# Fitting a minibinder to octanoyltransferase

A phenylalanine sits on a helix of octanoyltransferase from Pseudomonadota, an aromatic landmark in a site that also includes basic loops and an acidic tail. This site was the target of a 79-residue minibinder. All structures here were computed, and every statement about binding is a prediction from the score of a modeled interface, not a measurement.

Target sequence: MLHIHELGIQQYPLILERMQTFTKNRTENTVDEMWLLEHYPVYTQGLRANKENLLKETAIQVIHSDRGGQITYHGPGQLVAYCLLNLKRRALNIKSLVFNLETVLINLLQELDIKGTRQCGAPGVYVENKKIASLGLRVKNGCSYHGIALNIDMDLTPFTNINPCGFTKLAMTKIQNYQPNISFQVILSLWIKHFLLLFEEAS

Starting binder: LEKYSQPFSRKRYARVIYRQVVALMGMLDPKDRKKLEKELKKLVKAAKKDEKEFKKALKKFRKLLEKLGLSGSSDDGEI

Backbone model:
Amino acid sequence: MLHIHELGIQQYPLILERMQTFTKNRTENTVDEMWLLEHYPVYTQGLRANKENLLKETAIQVIHSDRGGQITYHGPGQLVAYCLLNLKRRALNIKSLVFNLETVLINLLQELDIKGTRQCGAPGVYVENKKIASLGLRVKNGCSYHGIALNIDMDLTPFTNINPCGFTKLAMTKIQNYQPNISFQVILSLWIKHFLLLFEEAS
Amino acid sequence: LEKYSQPFSRKRYARVIYRQVVALMGMLDPKDRKKLEKELKKLVKAAKKDEKEFKKALKKFRKLLEKLGLSGSSDDGEI
């Protein structure tokens, strides 16, 4: 069972607090949730981030987060899907969840004639060695929060201010570079479709 | 409002597990794939029989997933 919420554009600190509260207070009987949204421009620093990840001064807010990973950027035109799942109930752990979320993204992209791939040791989905989707998750007491960020038609320029890998410059891309006329809403619908195909029973 | 609320029968739950595990087989070597595939087929068959056989098969299947590192018990973590 899954409850899907389309939340529109959201402030990162408020949604972070809501995810943490939901995960803290949920029980074995709490229905899983997926929150679909965009963020106002924000840099987020995950648990593995360091001070050198941000390369220069910026007017964009920088927020500390408790997700996995290093620094990333969120802004309008990026689909964020937060996955609030009881992994015990689903017979998953964080590794198998990440692998299956990558599969959902790869299957979505394949429907658009875009070849998405994985990279060993680097969670995410890549097209021609550029990152098109980022994954960062947290699991507490067998329950996940945080999730995926899929680059649709956003401004990629803010990514040039960060070096998430430290010494290796990561190139980013977006769906609009491969399918210029596809709308955000079409991609949102495809994400829901492919997520439900893998994680829920189609009746 | 998009709520997706469906009660899982044991047959429906087994089909969801089947799809997720088939997707995960790309993480495994051939020997572990064969072992997992064999136990997955038993789980699906048990789901068609009765609740007692299903619970027994599910318990065994979950232990195999944990042994293979695909499920359980690292209650806290991040990626």
């Amino acid at each position: 069972m899954l409850h899907i919420h389309e939340l529109g554009i959201q402030q990162y600190p408020l949604i972070l607090e809501r995810m943490q509260t939901f995960t803290k207070n949920r029980t074995e009987n709490t229905v899983d949730e997926m929150w679909l949204l965009e963020h106002y421009p924000v840099y987020t620093q995950g648990l593995r981030a360091n001070k050198e990840n941000l390369l220069k001064e910026t007017a964009i807010q920088v927020i500390h987060s408790d997700r996995g990973g290093q620094i990333t950027y969120h802004g309008p035109g990026q689909l964020v899907a937060y996955c609030l799942l009881n992994l015990k109930r689903r017979a998953l752990n964080i590794k198998s969840l990440v692998f299956n979320l990558e599969t959902v993204l790869i299957n979505l992209l394949q429907e658009l004639d875009i070849k998405g791939t994985r990279q060993c040791g680097a969670p995410g989905v890549y097209v021609e060695n550029k990152k098109i989707a980022s994954l960062g998750l947290r699991v507490k007491n067998g329950c996940s929060y945080h999730g995926i960020a899929l680059n649709i038609d956003m401004d990629l320029t803010p990514f040039t201010n960060i070096n998430p890998c430290g010494f290796t410059k990561l190139a980013m891309t977006k769906i609009q570079n491969y399918q210029p006329n596809i709308s955000f809403q079409v991609i949102l619908s495809l994400w829901i479709k492919h997520f439900l195909l893998l994680f829920e029973e189609a009746s | 409002l998009e709520k997706y609320s469906q009660p899982f029968s044991r047959k429906r739950y087994a089909r969801v597990i089947y799809r997720q595990v088939v997707a995960l087989m790309g993480m495994l070597d051939p020997k572990d794939r064969k072992k997992l595939e064999k136990e997955l087929k038993k789980l699906v068959k048990a789901a068609k029989k009765d609740e007692k056989e299903f619970k027994k098969a599910l318990k065994k299947f979950r232990k195999l997933l944990e042994k293979l590192g695909l499920s359980g018990s690292s209650d806290d973590g991040e990626i």

The binder's first helix ran from target Phe99 to the tail residues Glu200 and Glu201. A binder loop passed target Asn93, and the binder's last strand paired with target Leu137 and Val139. Each round modified the best design so far, called the current lead.

## Round 1: D75W

D75W was predicted to weaken binding greatly. In the binder's loop, Asp75 had formed backbone hydrogen bonds with target Asn141 and Gly142. Tryptophan lost these and lay against target Leu87, Lys88, Leu92, Asn93 and Gly142. Accommodating the large ring probably pulled the backbone away from its partners.

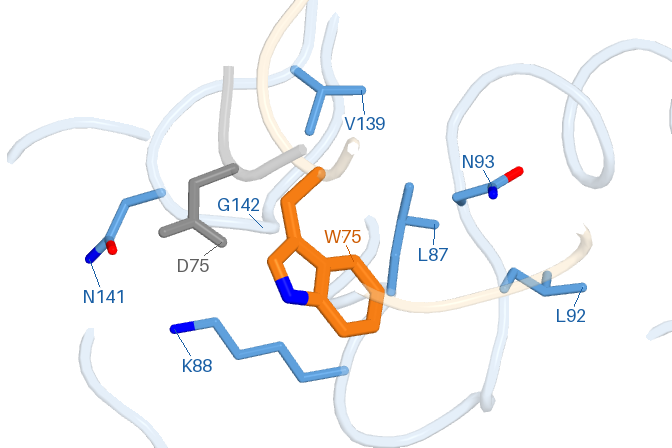
D75W near target Lys88, Leu92, Asn141 and Gly142, with the old side chain gray, the new one orange and target residues blue. Dashes in these pictures mark polar contacts in a single prediction; the discussion ignores those that don't recur across predictions.

## Round 2: R15M

Predicted affinity fell with R15M. Arg15, on the binder's first helix, had made a salt bridge with target Glu201, whereas methionine found no lasting contact. A long but uncharged side chain apparently offered the acidic tail little.

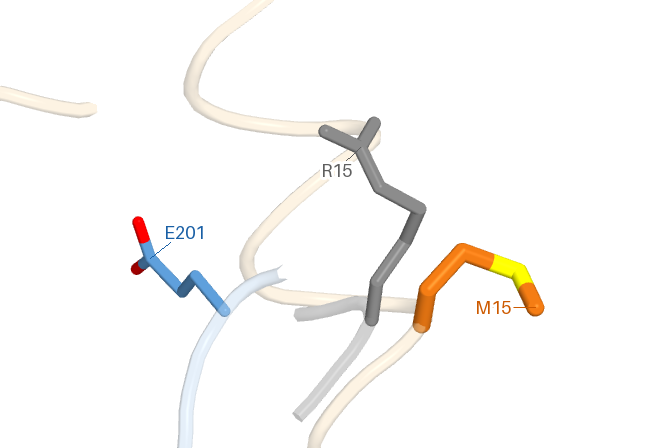
R15M beside target Glu201.

## Round 3: E78S

E78S was inferior by the score. Glu78, in the binder's last strand, had rested against target Leu47, Gly68 and Arg138 and paired its charge with Arg48. The short, neutral serine only grazed this surface, and a new salt bridge from binder Asp75 to target Lys88 evidently did not compensate.

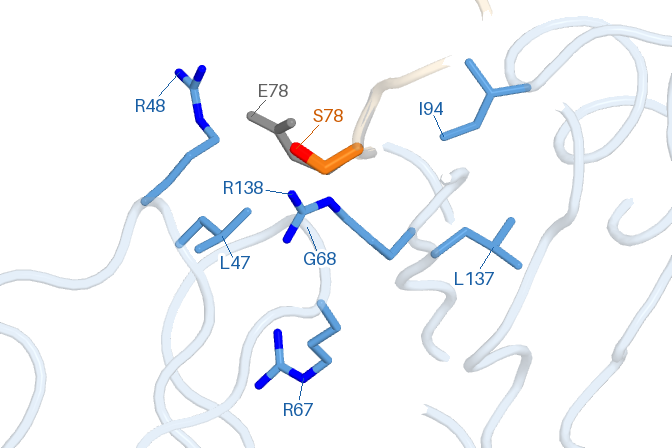
E78S among target Leu47, Arg48, Gly68 and Arg138.

## Round 4: A23V

A23V was predicted to strengthen binding and was carried forward. Ala23, on the binder's first helix, had scarcely reached the target, but valine packed against target Phe99 and Thr103. Its extra methyl groups probably filled spare room beside the aromatic ring. Elsewhere, binder Gln20 gained contact with target Leu198, while binder Glu78 lost its packing against target Arg138.

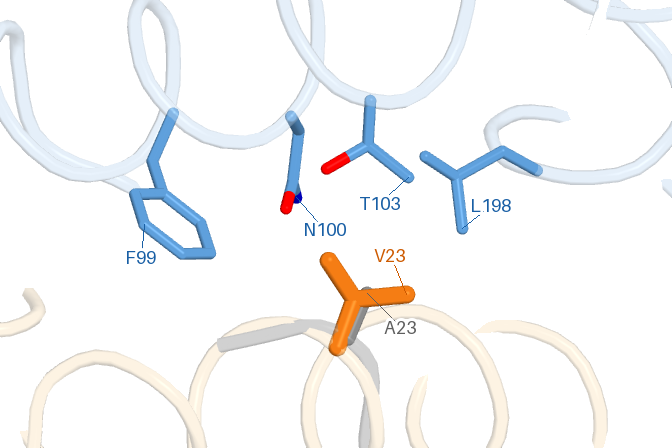
A23V facing target Phe99, Asn100, Thr103 and Leu198.

## Round 5: K3Y

K3Y left predicted affinity essentially unchanged and was not kept. In the binder's first strand, lysine had brushed target Glu28 and Asn29, while tyrosine lay against target His3. The new aromatic contact brought no evident advantage.

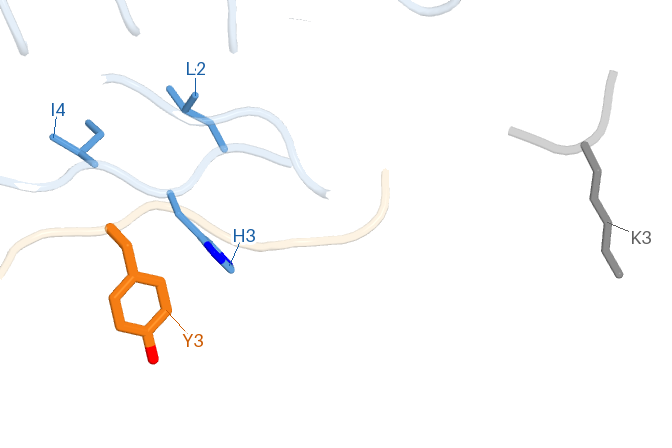
K3Y near target Leu2, His3 and Ile4, with the old binder overlaid on the new pose.

## Round 6: G72A

With G72A, predicted affinity fell sharply. Both residues at this loop position only skimmed target Leu92 and Asn93, so the direct contacts did not explain the result. However, binder Asp75 lost its backbone bond to target Asn141, and binder Phe8 left target Glu200. Glycine permits backbone angles unfavorable for alanine, and the loop may have needed them.

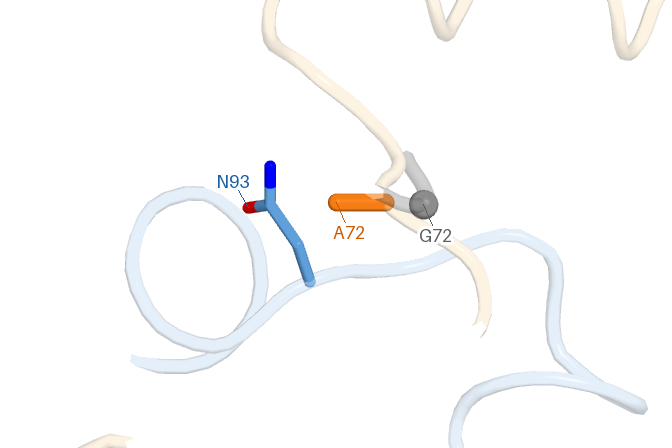
G72A beside target Asn93.

## Round 7: R62Y

R62Y was predicted to weaken binding. From the binder's third helix, Arg62 had touched target Ala91 and hydrogen-bonded to the backbone of Lys88. Tyrosine preserved only the Ala91 packing, suggesting that its rigid ring could not place a donor where the flexible arginine had.

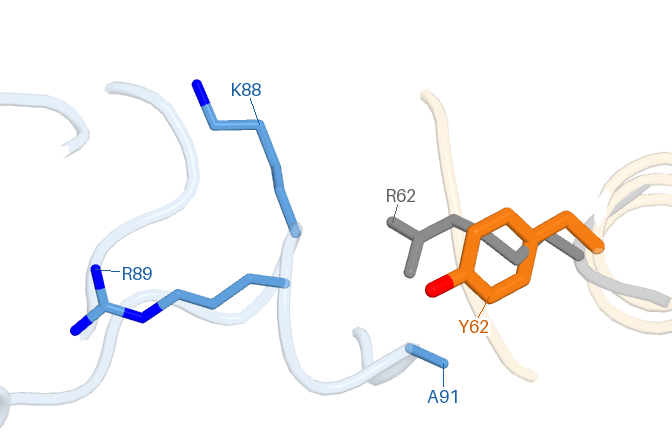
R62Y near target Lys88, Arg89 and Ala91.

## Round 8: R15Q, V16L, L24A and L70W

Together, R15Q, V16L, L24A and L70W were far inferior to the current lead by the score. On the binder's first helix, Gln15 exchanged the salt bridge with target Glu201 for contact with Ala202, and Leu16 covered more of the target's tail. Binder Ala24 lost leucine's packing against target Phe99, a contact that binder Val23 also lost. In the loop, Trp70 bonded to the backbone of target Ala91 and leaned on Ser96, but gave up the hydrogen bond to that serine.

Uncovering Phe99 and removing a charge pair were plausible costs, although no single substitution could be blamed.

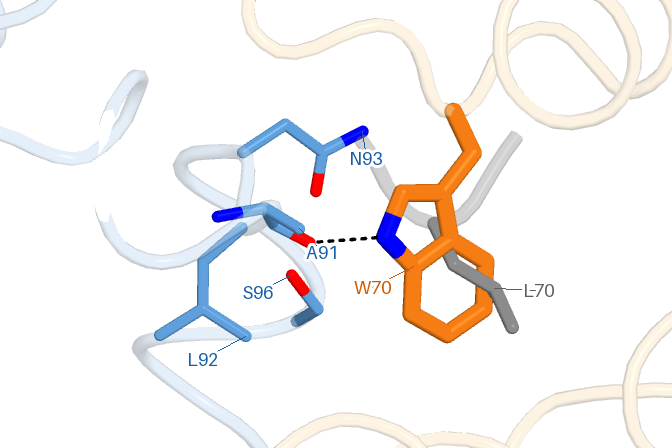
L70W among target Ala91, Leu92, Asn93 and Ser96.

## Round 9: K3L, R15K, D76S and E78I

Predicted affinity fell when K3L, R15K, D76S and E78I were combined. Binder Leu3 hardly reached target Met1, and binder Lys15 preserved the salt bridge with target Glu201. In the last strand, Ser76 lost aspartate's hydrogen bond to the backbone of target Asn141. Binder Ile78 packed against target Leu47, Gly68 and Arg138 but could not pair with Arg48. That loss echoed round 3, though its contribution was not isolated here.

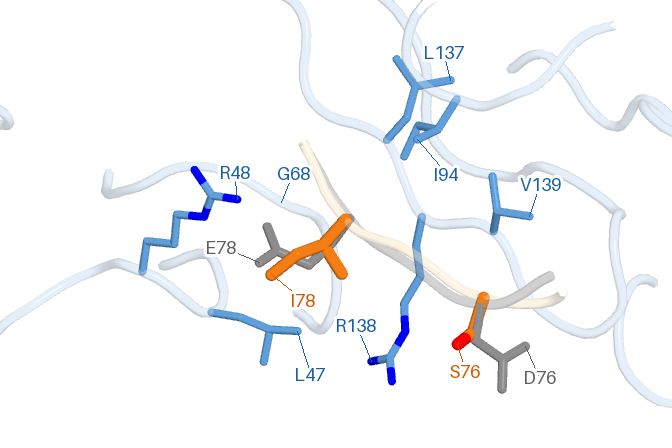
E78I and D76S near target Leu47, Arg48, Arg138 and Val139.

## Round 10: S71Y

S71Y raised predicted affinity and joined A23V in the current lead. Ser71, in the binder's loop, had contacted target Ala91 and Leu92. Tyrosine retained both, packed against target Lys88 and hydrogen-bonded to its backbone. The ring probably suited lysine's nonpolar stem while carrying the hydroxyl farther than serine could. Binder Tyr13, Arg19 and Leu70 also gained contacts with target Arg89, Glu200 and Ser96, respectively, although binder Phe8 and Arg62 lost packing.

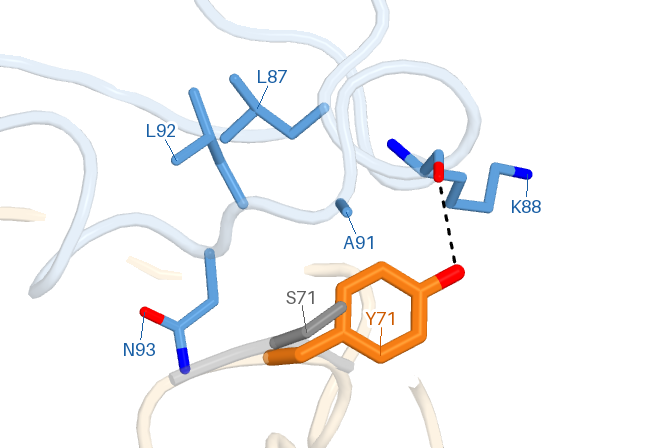
S71Y beside target Lys88, Ala91 and Leu92.

## Round 11: L70K

L70K was far inferior by the score, and the variant could not be placed reliably on the target. Binder Leu70 had rested on target Ser96, with its backbone hydrogen-bonded to Asn93 and Ser96. A charge may have unsettled this part of the loop, but lysine's contacts remained unknown.

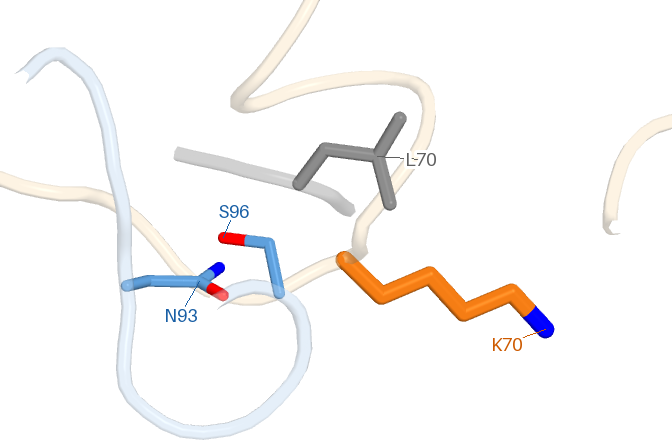
L70K near target Asn93 and Ser96, with the variant overlaid on the earlier design's pose.

## Round 12: R19H

R19H was predicted to weaken binding. Arg19, on the binder's first helix, had hydrogen-bonded to the backbones of target Leu197 and Glu200 and formed a salt bridge with Glu201. Histidine merely brushed target Leu198 and Ala202, probably because it lacked arginine's reach and dependable charge.

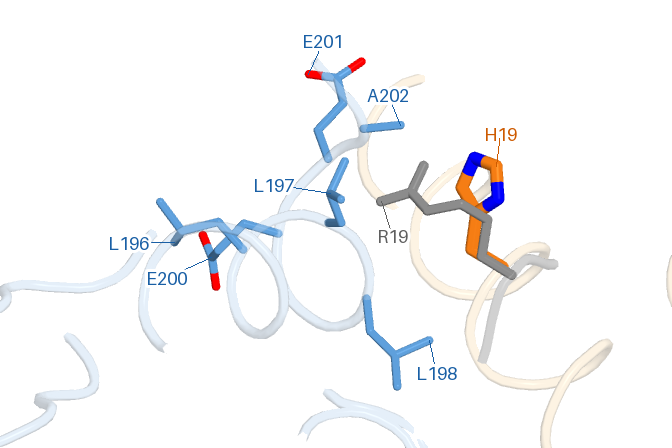
R19H near target Leu197, Leu198, Glu200 and Glu201.

## Round 13: Y4L

Y4L was level with the current lead by the score and was not adopted. Tyr4, in the binder's first strand, had lightly touched target Met1 and Leu2, and leucine made no persistent contact. Binder Leu1 gained packing against target Val31, but little seemed to depend on the ring.

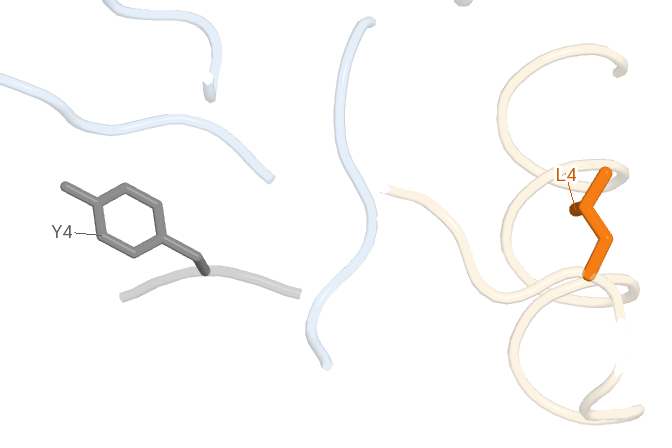
Y4L with the old binder overlaid on the new pose and no target residue close enough to draw.

## Round 14: R19L

Predicted affinity fell steeply with R19L. Leucine lay against target Glu201 but could supply neither the salt bridge nor the hydrogen bonds of binder Arg19. Binder Arg12 traded its packing against Glu201 for a bond to the backbone of target Glu200. Together with round 12, this suggested that the target's tail favored a long, positive hydrogen-bond donor here.

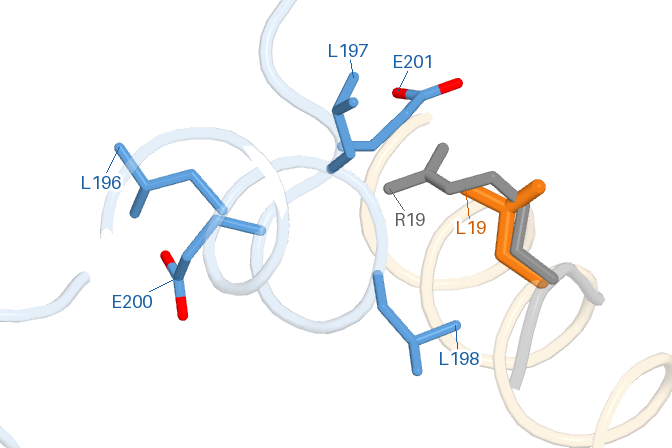
R19L near target Leu197, Glu200 and Glu201.

## Round 15: S9N, I17L, V21A and G77E

The combination of S9N, I17L, V21A and G77E was superior by the score and became the current lead. Binder positions 9, in a loop, and 21, in the first helix, had no stable target contact before or after. Binder Leu17, like isoleucine, only grazed target Arg90 and Ala91.

In the last strand, Glu77 kept glycine's backbone pairing with target Val139 and added packing against Ile94. Binder Asp76 exchanged its bond to target Asn141 for a salt bridge with Arg138 and contact with Lys140. Binder Ile79 gained packing against target Leu137, while binder Asp75 lost its bond to target Gly142. A better-seated strand may explain the gain, but no substitution was tested alone.

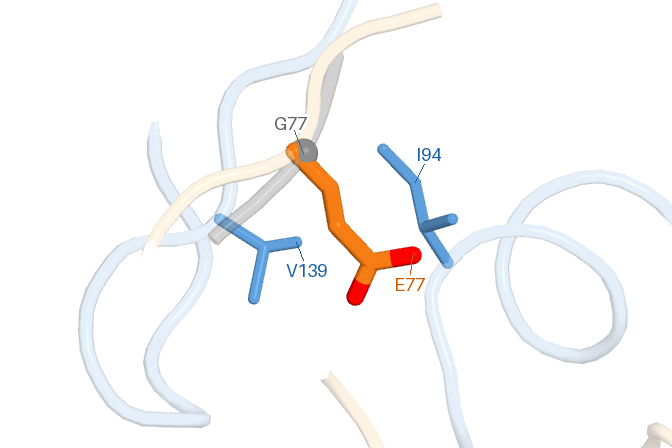
G77E beside target Ile94 and Val139.

## Round 16: V16I

Predicted affinity held about steady with V16I, so valine stayed. On the binder's first helix, Val16 had contacted target Phe199, Glu200 and Glu201. Isoleucine retained only Glu200, while binder Tyr4 gained packing against target Ile4. These changes may have offset each other.

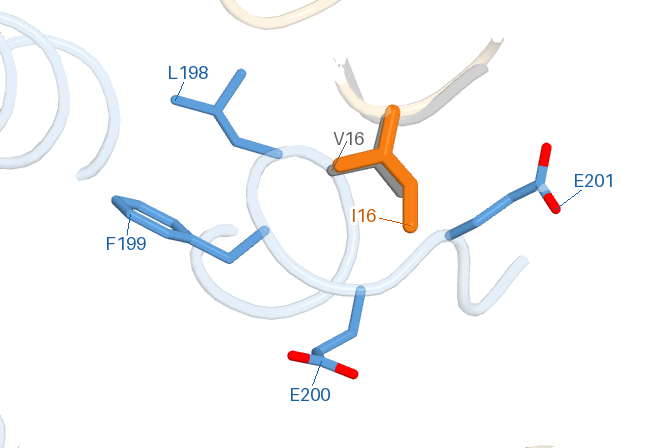
V16I near target Phe199, Glu200 and Glu201.

## The final design

The best design came from round 15 and carried S9N, I17L, V21A, A23V, S71Y and G77E. It was far superior to the start by the score, and its interface was modeled with confidence.

Final binder: LEKYSQPFNRKRYARVLYRQAVVLMGMLDPKDRKKLEKELKKLVKAAKKDEKEFKKALKKFRKLLEKLGLYGSSDDEEI

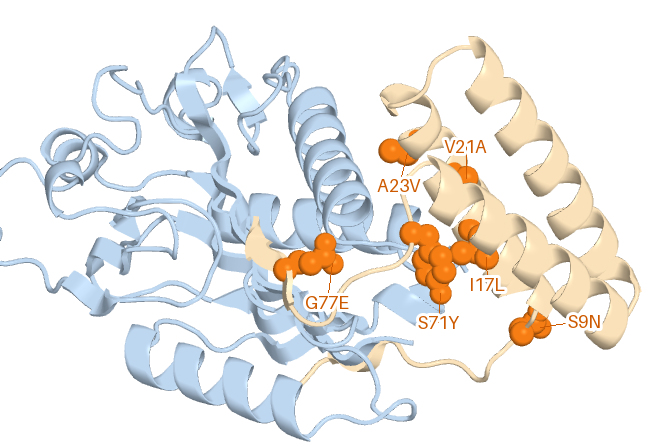
The final complex, with the target pale blue, the binder pale orange and side chains that differ from the start as orange spheres.

## What this target wants from a binder

On the binder's first helix, the predictions favored nonpolar Val23, Leu24 and Met27 around target Phe99, with arginines at positions 15 and 19 facing the target's tail. In the binder's loop, they favored leucine at 70, tyrosine at 71 reaching target Lys88, and glycine at 72. They also favored an acidic stretch from binder position 75 to 78, combining backbone pairing with salt bridges to target Arg48 and Arg138. That stretch ended in binder Ile79, nestled among target Ile94, Val98, Pro123 and Leu137.

The predictions argued against removing the charges at binder positions 15, 19 or 78, placing tyrosine at 62 or lysine at 70, and adding bulk at 72 or 75. They were largely indifferent to the single substitutions tried at 3, 4 and 16.